A phenylalanine, set in a strand two residues before a methionine, marked the site addressed by a nanobody (VHH) on a PKD domain-containing protein from an Acidobacteriota bacterium. All structures and binding changes were computed, not measured in the laboratory. Numbering is sequential along each chain.

Target: MTSLALVLFLAAESAKPKVELKVNPQFAMLGVGPRASATVHFRLSIKDGGDENYYCPRIEWEWEDHTIATEESDCPAFESAQKEDHERTWNKSHQFWEPGNHVIKVKVYKGSKLIRTLDGKVEVSGEATPGRFRER

Starting binder: QVQLVETGGGLVQPGGSLKLSCAASGSLSDFRQVGWYRQAPGKQRELVATMNDEEPFYSEDSVKGRFTISRDNAKNTVYLQMNSLKPEDTAVYYCNAFLRGPGGPGYWGQGTQVTVSS

Folding the sequences together gives this model.
């Protein structure tokens, strides 16, 4: 066993994949006026932990109407990549047109295999009541 | 009823700075989220920054390097420090806040005009 092979083995054993979905804002208001919407930002972060299934995934953003935005990745072959924990991020903005508790799904694939599903949750409120001083 | 009042807007040259303030009629500890939006003429109101109990969020990288959201609970005030201002930052800036509790309502302030022109 070479010292290089030992180092790579220990590094790979110590890491686990980490998948995190951040939603901003988590509480949103529809704007004022006709056709008002609330724009919400989603950020998916994956640290692959040396796991090939998480190294170069395909991401599907599934909206409430079941339409899907797909993000493919173009990465070096896993054997040629560093044996360290890699981090990748994906950002999506989406508009919500109605008040309520909304849930979108983010699906992480390796080829045809579904690895993870995460829920992106946001509470959208209707139009805000203007402050009392606006009445004068 | 909660009232939010923005101050600190004005006319400033490109590269300048402004600090916006949003005074709340109640205690800031009663809000689960505070934030700043802006609306340029003819555009939709867009998120600039929010802050909850965890960390601030900035909508774009260019804002993140130039703007800082903060709060002073003793003064019941939310701030937006804006540095390195550009003409594209010209907008009415609105304070936004959500009360704690399930379904707690959200509120807008009336806005303060920020104009960045040479």
């Amino acid at each position: 066993m070479t010292s290089l092979a030992l180092v790579l083995f220990l590094a790979a054993e110590s890491a686990k994949p980490k998948v995190e979905l951040k939603v901003n804002p988590q509480f949103a208001m529809l704007g004022v006026g006709p056709r008002a919407s609330a724009t919400v930002h989603f950020r998916l972060s994956i640290k692959d932990g040396g796991d090939e299934n998480y190294y170069c995934p395909r991401i599907e953003w599934e909206w409430e109407d079941h339409t899907i935005a797909t993000e493919e990745s173009d990465c070096p072959a896993f054997e040629s990549a560093q044996k360290e924990d890699h981090e990748r991020t994906w950002n999506k903005s989406h508009q919500f047109w109605e008040p309520g508790n909304h849930v979108i799904k983010v699906k992480v694939y390796k080829g045809s295999k579904l690895i993870r599903t995460l829920d992106g949750k946001v509470e959208v409120s209707g139009e805000a009541t203007p402050g009392r001083f606006r009445e004068r | 009823q909660v009232q939010l009042v923005e101050t600190g807007g004005g006319l400033v040259q490109p590269g300048g700075s402004l600090k916006l303030s949003c005074a709340a009629s109640g205690s800031l500890s009663d809000f689960r989220q505070v934030g700043w939006y802006r609306q340029a003429p003819g555009k939709q109101r867009e998120l600039v920054a929010t802050m909850n109990d965890e960390e601030p969020f900035y909508s774009e990288d260019s804002v993140k390097g130039r703007f800082t959201i903060s709060r002073d609970n003793a003064k019941n005030t939310v701030y937006l420090q804006m540095n390195s201002l550009k003409p594209e930052d010209t907008a009415v800036y609105y304070c936004n806040a959500f009360l704690r509790g399930p379904g707690g309502p959200g509120y807008w302030g009336q806005g303060t005009q920020v104009t960045v022109s040479s």

## Variant 1

R32W, Q33F and F57L altered CDR1 and CDR2. Binder R32 had packed against target F27 and formed a salt bridge with E123. Binder Q33 had contacted P25 and F27, hydrogen-bonding to the latter's backbone, while F57 lay against target N24 and H41. The variant was predicted to engage the target far less strongly than the starting design. It had no reliable pose, possibly because the new rings could not replace those polar bonds.

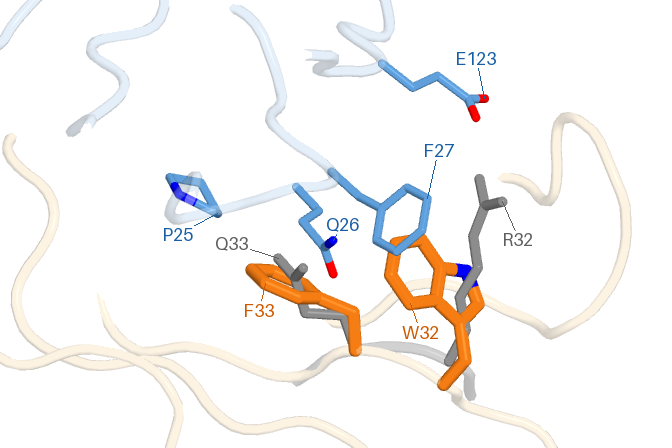
R32W and Q33F overlaid on the earlier pose near target P25, F27 and E123, with old side chains gray, new ones orange and target residues blue. Dashes in these pictures mark polar contacts in a single prediction; the description keeps to bonds found in a majority of the models.

## Variant 2

F98W, G103S and Y107V changed CDR3, where F98 had rested on target F27, A28 and M29, G103 had grazed E123, and Y107 had grazed M29. Predicted binding moved downward. Placement was uncertain, although tryptophan may have been too bulky for this hydrophobic patch.

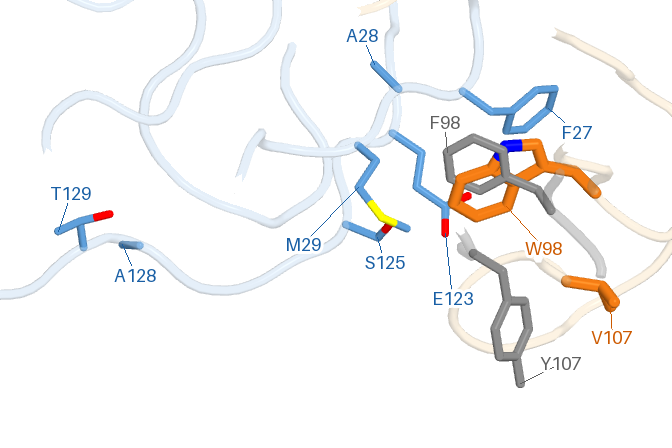
F98W and Y107V near target F27, A28 and M29.

## Variant 3

R32Y and N52G replaced the arginine paired with target E123 and the CDR2 asparagine hydrogen-bonded to target Q26. The modelled interface became much weaker. No dependable pose emerged, plausibly because tyrosine lacks the charge and glycine the amide.

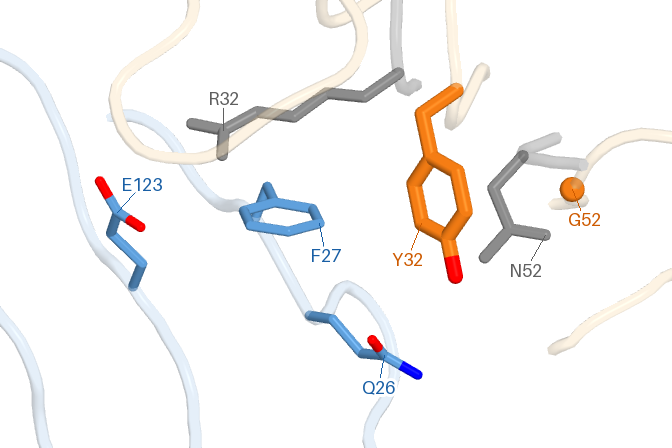
R32Y and N52G near target Q26, F27 and E123.

## Variant 4

R32N and Q33G shortened both CDR1 residues that contacted target F27. Predicted affinity was greatly reduced. The binder could not be placed confidently, and the smaller residues may have left the target's ring uncovered.

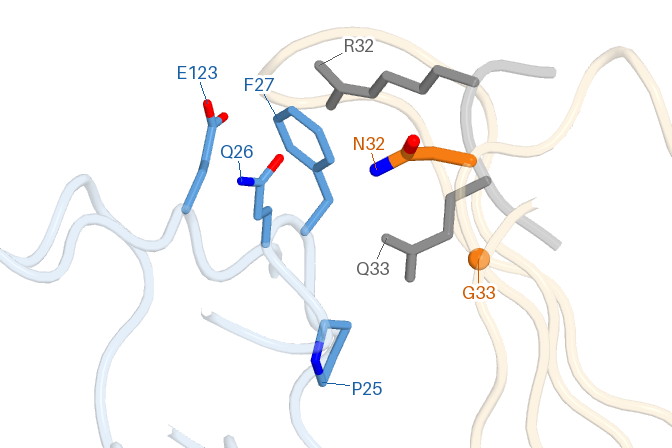
R32N and Q33G near target P25, F27 and E123.

## Variant 5

R32S and F98Y changed residues that met target F27 from CDR1 and CDR3. This binder was expected to engage far less strongly than the working design, and its pose was unresolved. Tyrosine's hydroxyl might suit the nonpolar patch poorly, but losing R32 could have sufficed.

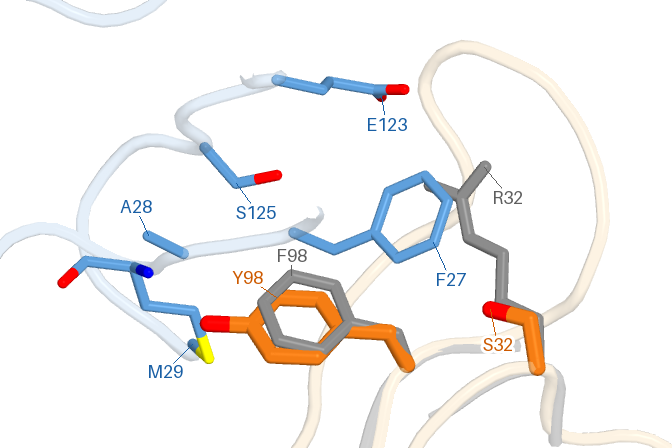
R32S and F98Y overlaid on the earlier pose near target F27, M29 and E123.

## Variant 6

S59D, F98W and G106K combined a larger ring on the F27–M29 patch with charges at peripheral positions. Binder S59 had brushed target H41, and G106 had brushed M29 and A128. The predicted direction of binding was downward. With no trustworthy pose, the tryptophan shared with variant 2 was a suspect, though it was never tested alone.

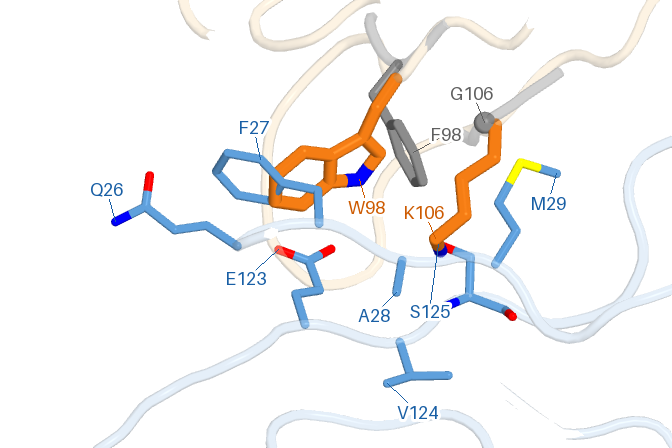
F98W and G106K overlaid on the earlier pose near target F27, A28 and M29.

## Variant 7

G103R and G104N replaced adjacent CDR3 glycines that had only skimmed target E123. The computed interface became stronger, and this variant became the working design. The pose shifted, but neither new residue held a steady target contact, so direct contacts did not explain the gain. Replacing flexible glycines may have altered the loop's shape.

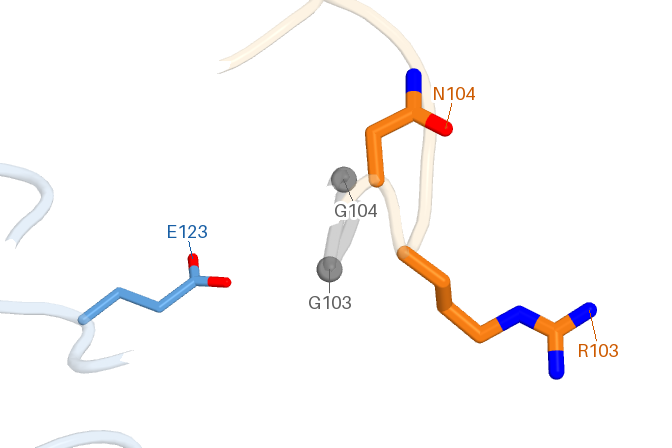
G103R and G104N near target E123.

## Variant 8

F57I, S59N and Y107W changed the ring lying against target N24 and H41, along with marginal contacts to H41 and M29. Predicted affinity fell far below that of variant 7. No reliable pose remained; branched isoleucine may have been a poor substitute for a flat aromatic face.

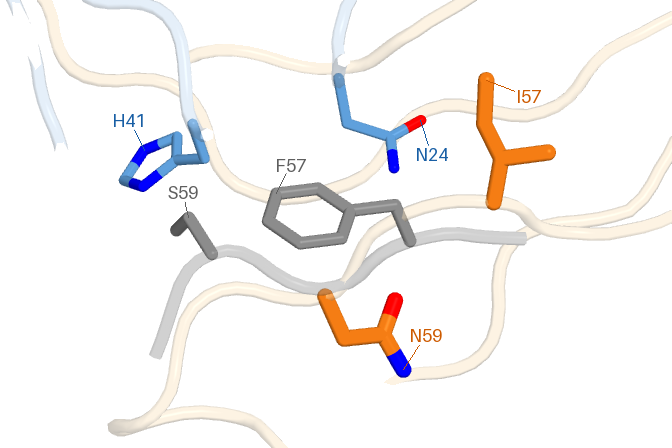
F57I and S59N overlaid on the earlier pose near target N24 and H41.

## Variant 9

T50L, F57L and S59G all lay in CDR2, where T50 had packed against target P25 and the others had met the H41 side of the site. Modelled engagement was far weaker than in the working design. Placement was uncertain, and either crowding at P25 or loss of the ring could have contributed.

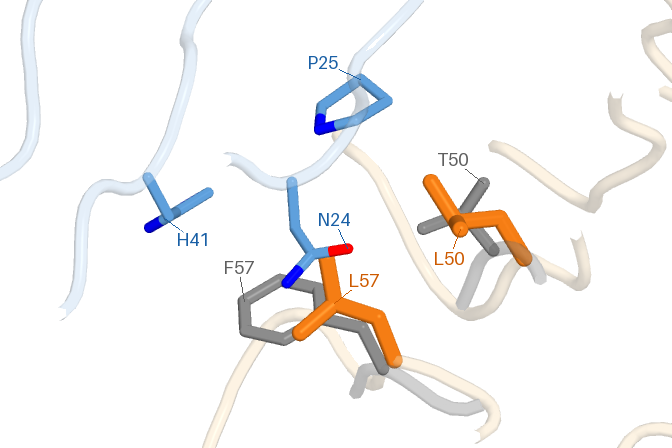
T50L and F57L overlaid on the earlier pose near target N24, P25 and H41.

## Variant 10

S59R and F98L altered a faint contact with target H41 and the ring covering F27 through M29. Predicted binding dropped sharply, with no well-defined pose. Leucine is hydrophobic but may have covered too little of the patch, and the added arginine could also have interfered.

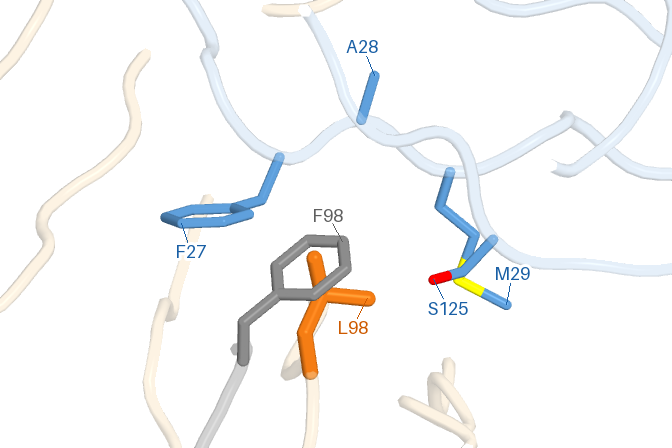
F98L near target F27, A28 and M29.

## Variant 11

F57T, F98T and G106V replaced the rings facing target H41 and F27, plus a glycine that now grazed M29 and S125. The interface was computed to become much weaker. The binder had no confident placement, probably because small, polar threonines could not reproduce the aromatic packing.

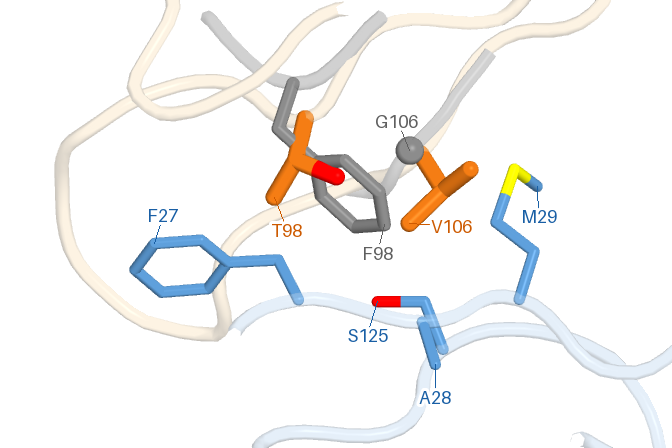
F98T and G106V overlaid on the earlier pose near target F27, M29 and S125.

## Variant 12

S59Y, N96V and P105I changed a serine barely reaching target H41, an asparagine barely reaching M29, and a CDR3 proline with no steady contact. Expected affinity was greatly reduced. The pose was unresolved, and the sparse original contacts did not explain the loss; disturbed loop conformation was one possibility.

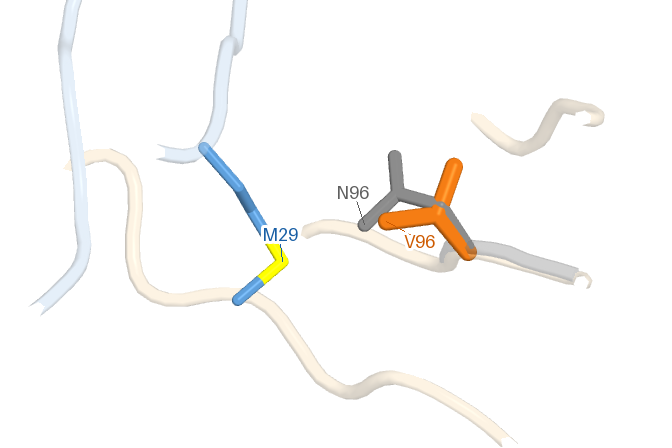
N96V overlaid on the earlier pose near target M29.

## Variant 13

P56V, R103G and G106A changed two residues without steady contacts and the glycine skimming target M29 and S125. The variant was predicted to engage more strongly than variant 7 and replaced it as the working design, retaining N104.

Binder A106 packed against M29, the restored G103 grazed E123, and V56 made no steady contact. The pose shifted: framework Y37 gained packing and a backbone hydrogen bond at target M29, and framework Q44 bonded to the backbone of target S37. Binder Q33 lost its packing on P25 and a hydrogen bond to the Q26 backbone. Fuller coverage of the nonpolar methionine may have helped, although no substitution was isolated.

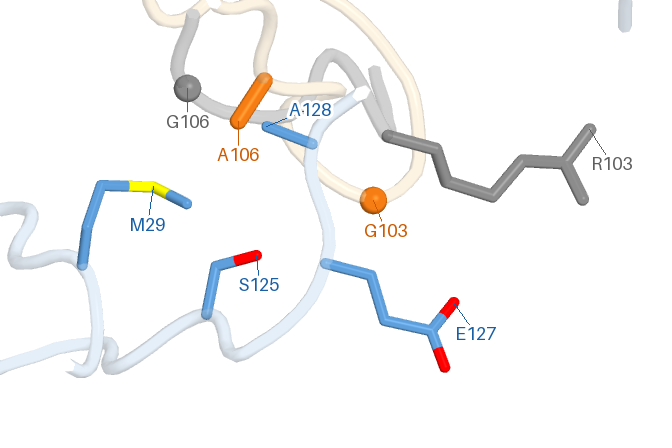
G106A and R103G near target M29 and S125.

## Variant 14

L28I changed a CDR1 residue with no steady target contact, and A106Y enlarged the alanine resting on target M29. Predicted binding moved upward, and both substitutions entered the working design. Binder Y106 packed against M29 and S125, while F98 lost contact with A28. The broader tyrosine surface, suited to packing against methionine, was a plausible cause, but an indirect effect of I28 remained possible.

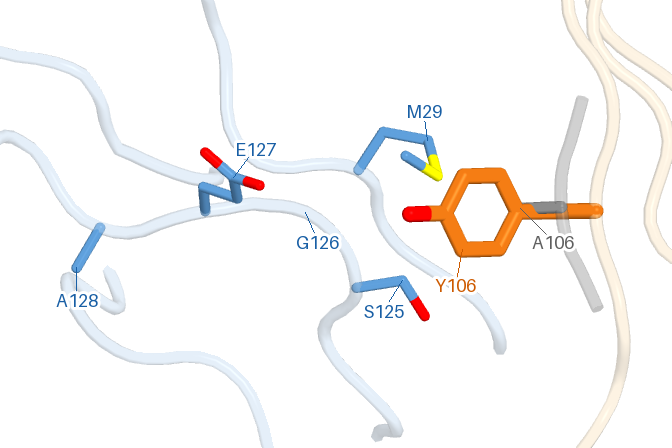
A106Y near target M29 and S125.

## Variant 15

F57L and G103N replaced the ring against target N24 and H41 and the glycine grazing E123. The modelled interface became much weaker than that of variant 14, with no dependable pose. Every variant lacking F57 had fared poorly, which implicated the ring, though other substitutions always accompanied its loss.

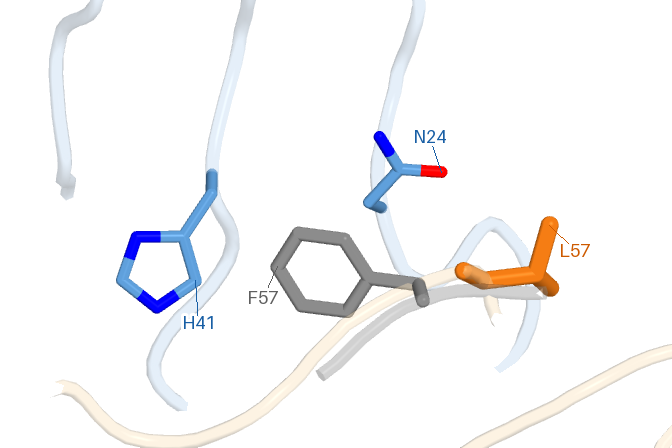
F57L near target N24 and H41.

## Variant 16

N96Y and G103Y put large rings at CDR3 positions that had lightly touched target M29 and E123, respectively. Predicted affinity was greatly reduced, and the pose was uncertain. Because position 103 had earlier accommodated arginine, a disruption at position 96 seemed the likelier explanation.

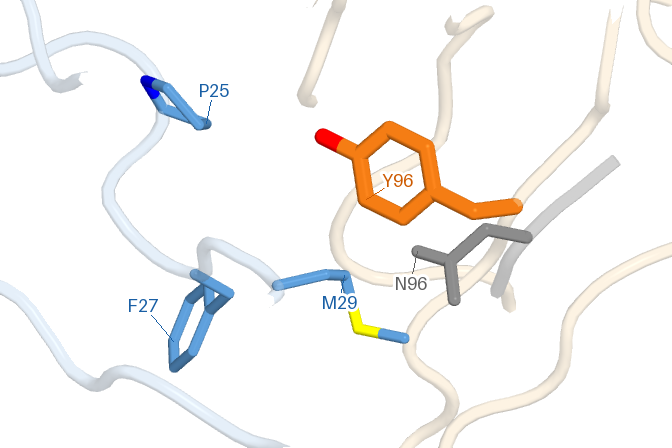
N96Y near target P25, F27 and M29.

## Resulting design

Variant 14 was the best design overall, carrying L28I, P56V, G104N and G106Y relative to the start.

Final binder: QVQLVETGGGLVQPGGSLKLSCAASGSISDFRQVGWYRQAPGKQRELVATMNDEEVFYSEDSVKGRFTISRDNAKNTVYLQMNSLKPEDTAVYYCNAFLRGPGNPYYWGQGTQVTVSS

Its predicted binding was far better than the starting design's, with moderate confidence in the interface. Binder N104 now packed against target F27 and E123 and hydrogen-bonded to E123. R32 still contacted F27 but no longer formed its salt bridge.

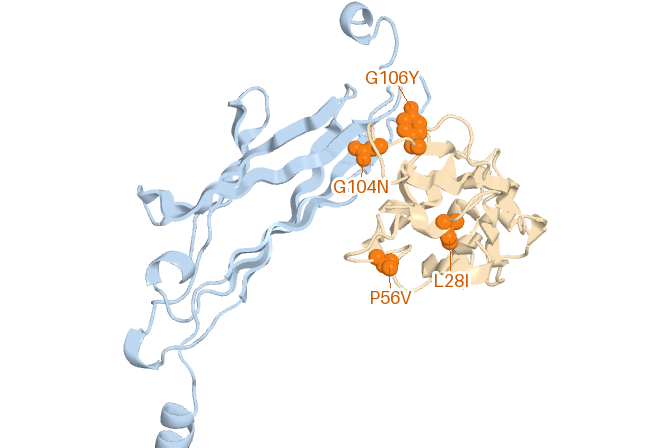
The final complex, with the target pale blue, the binder pale orange and side chains differing from the start as orange spheres.

## What the predictions favored

The predictions favored broad coverage of target F27 and M29. Binder R32, Q33, F98 and N104 surrounded F27, while the aromatic Y37, F98, Y106 and W108 packed against M29. At the other end of the site, phenylalanine at binder 57 lay against target N24 and H41, and L47 covered P25.

Polar side chains supplied hydrogen bonds around this core: binder Q33 to the F27 backbone, Y37 to the M29 backbone, Q44 to S37, N52 to Q26, E55 to N24 and N104 to E123.

The predictions argued against replacing binder R32, Q33, F57 or F98, even with similar side chains, and variants altering S59, N96 or Y107 also lost ground. Because substitutions always came in combination, these cautions remained inferences. The predicted gains came with those residues intact and with side chains added in place of CDR3 glycines, ultimately an amide at 104 and an aromatic ring at 106.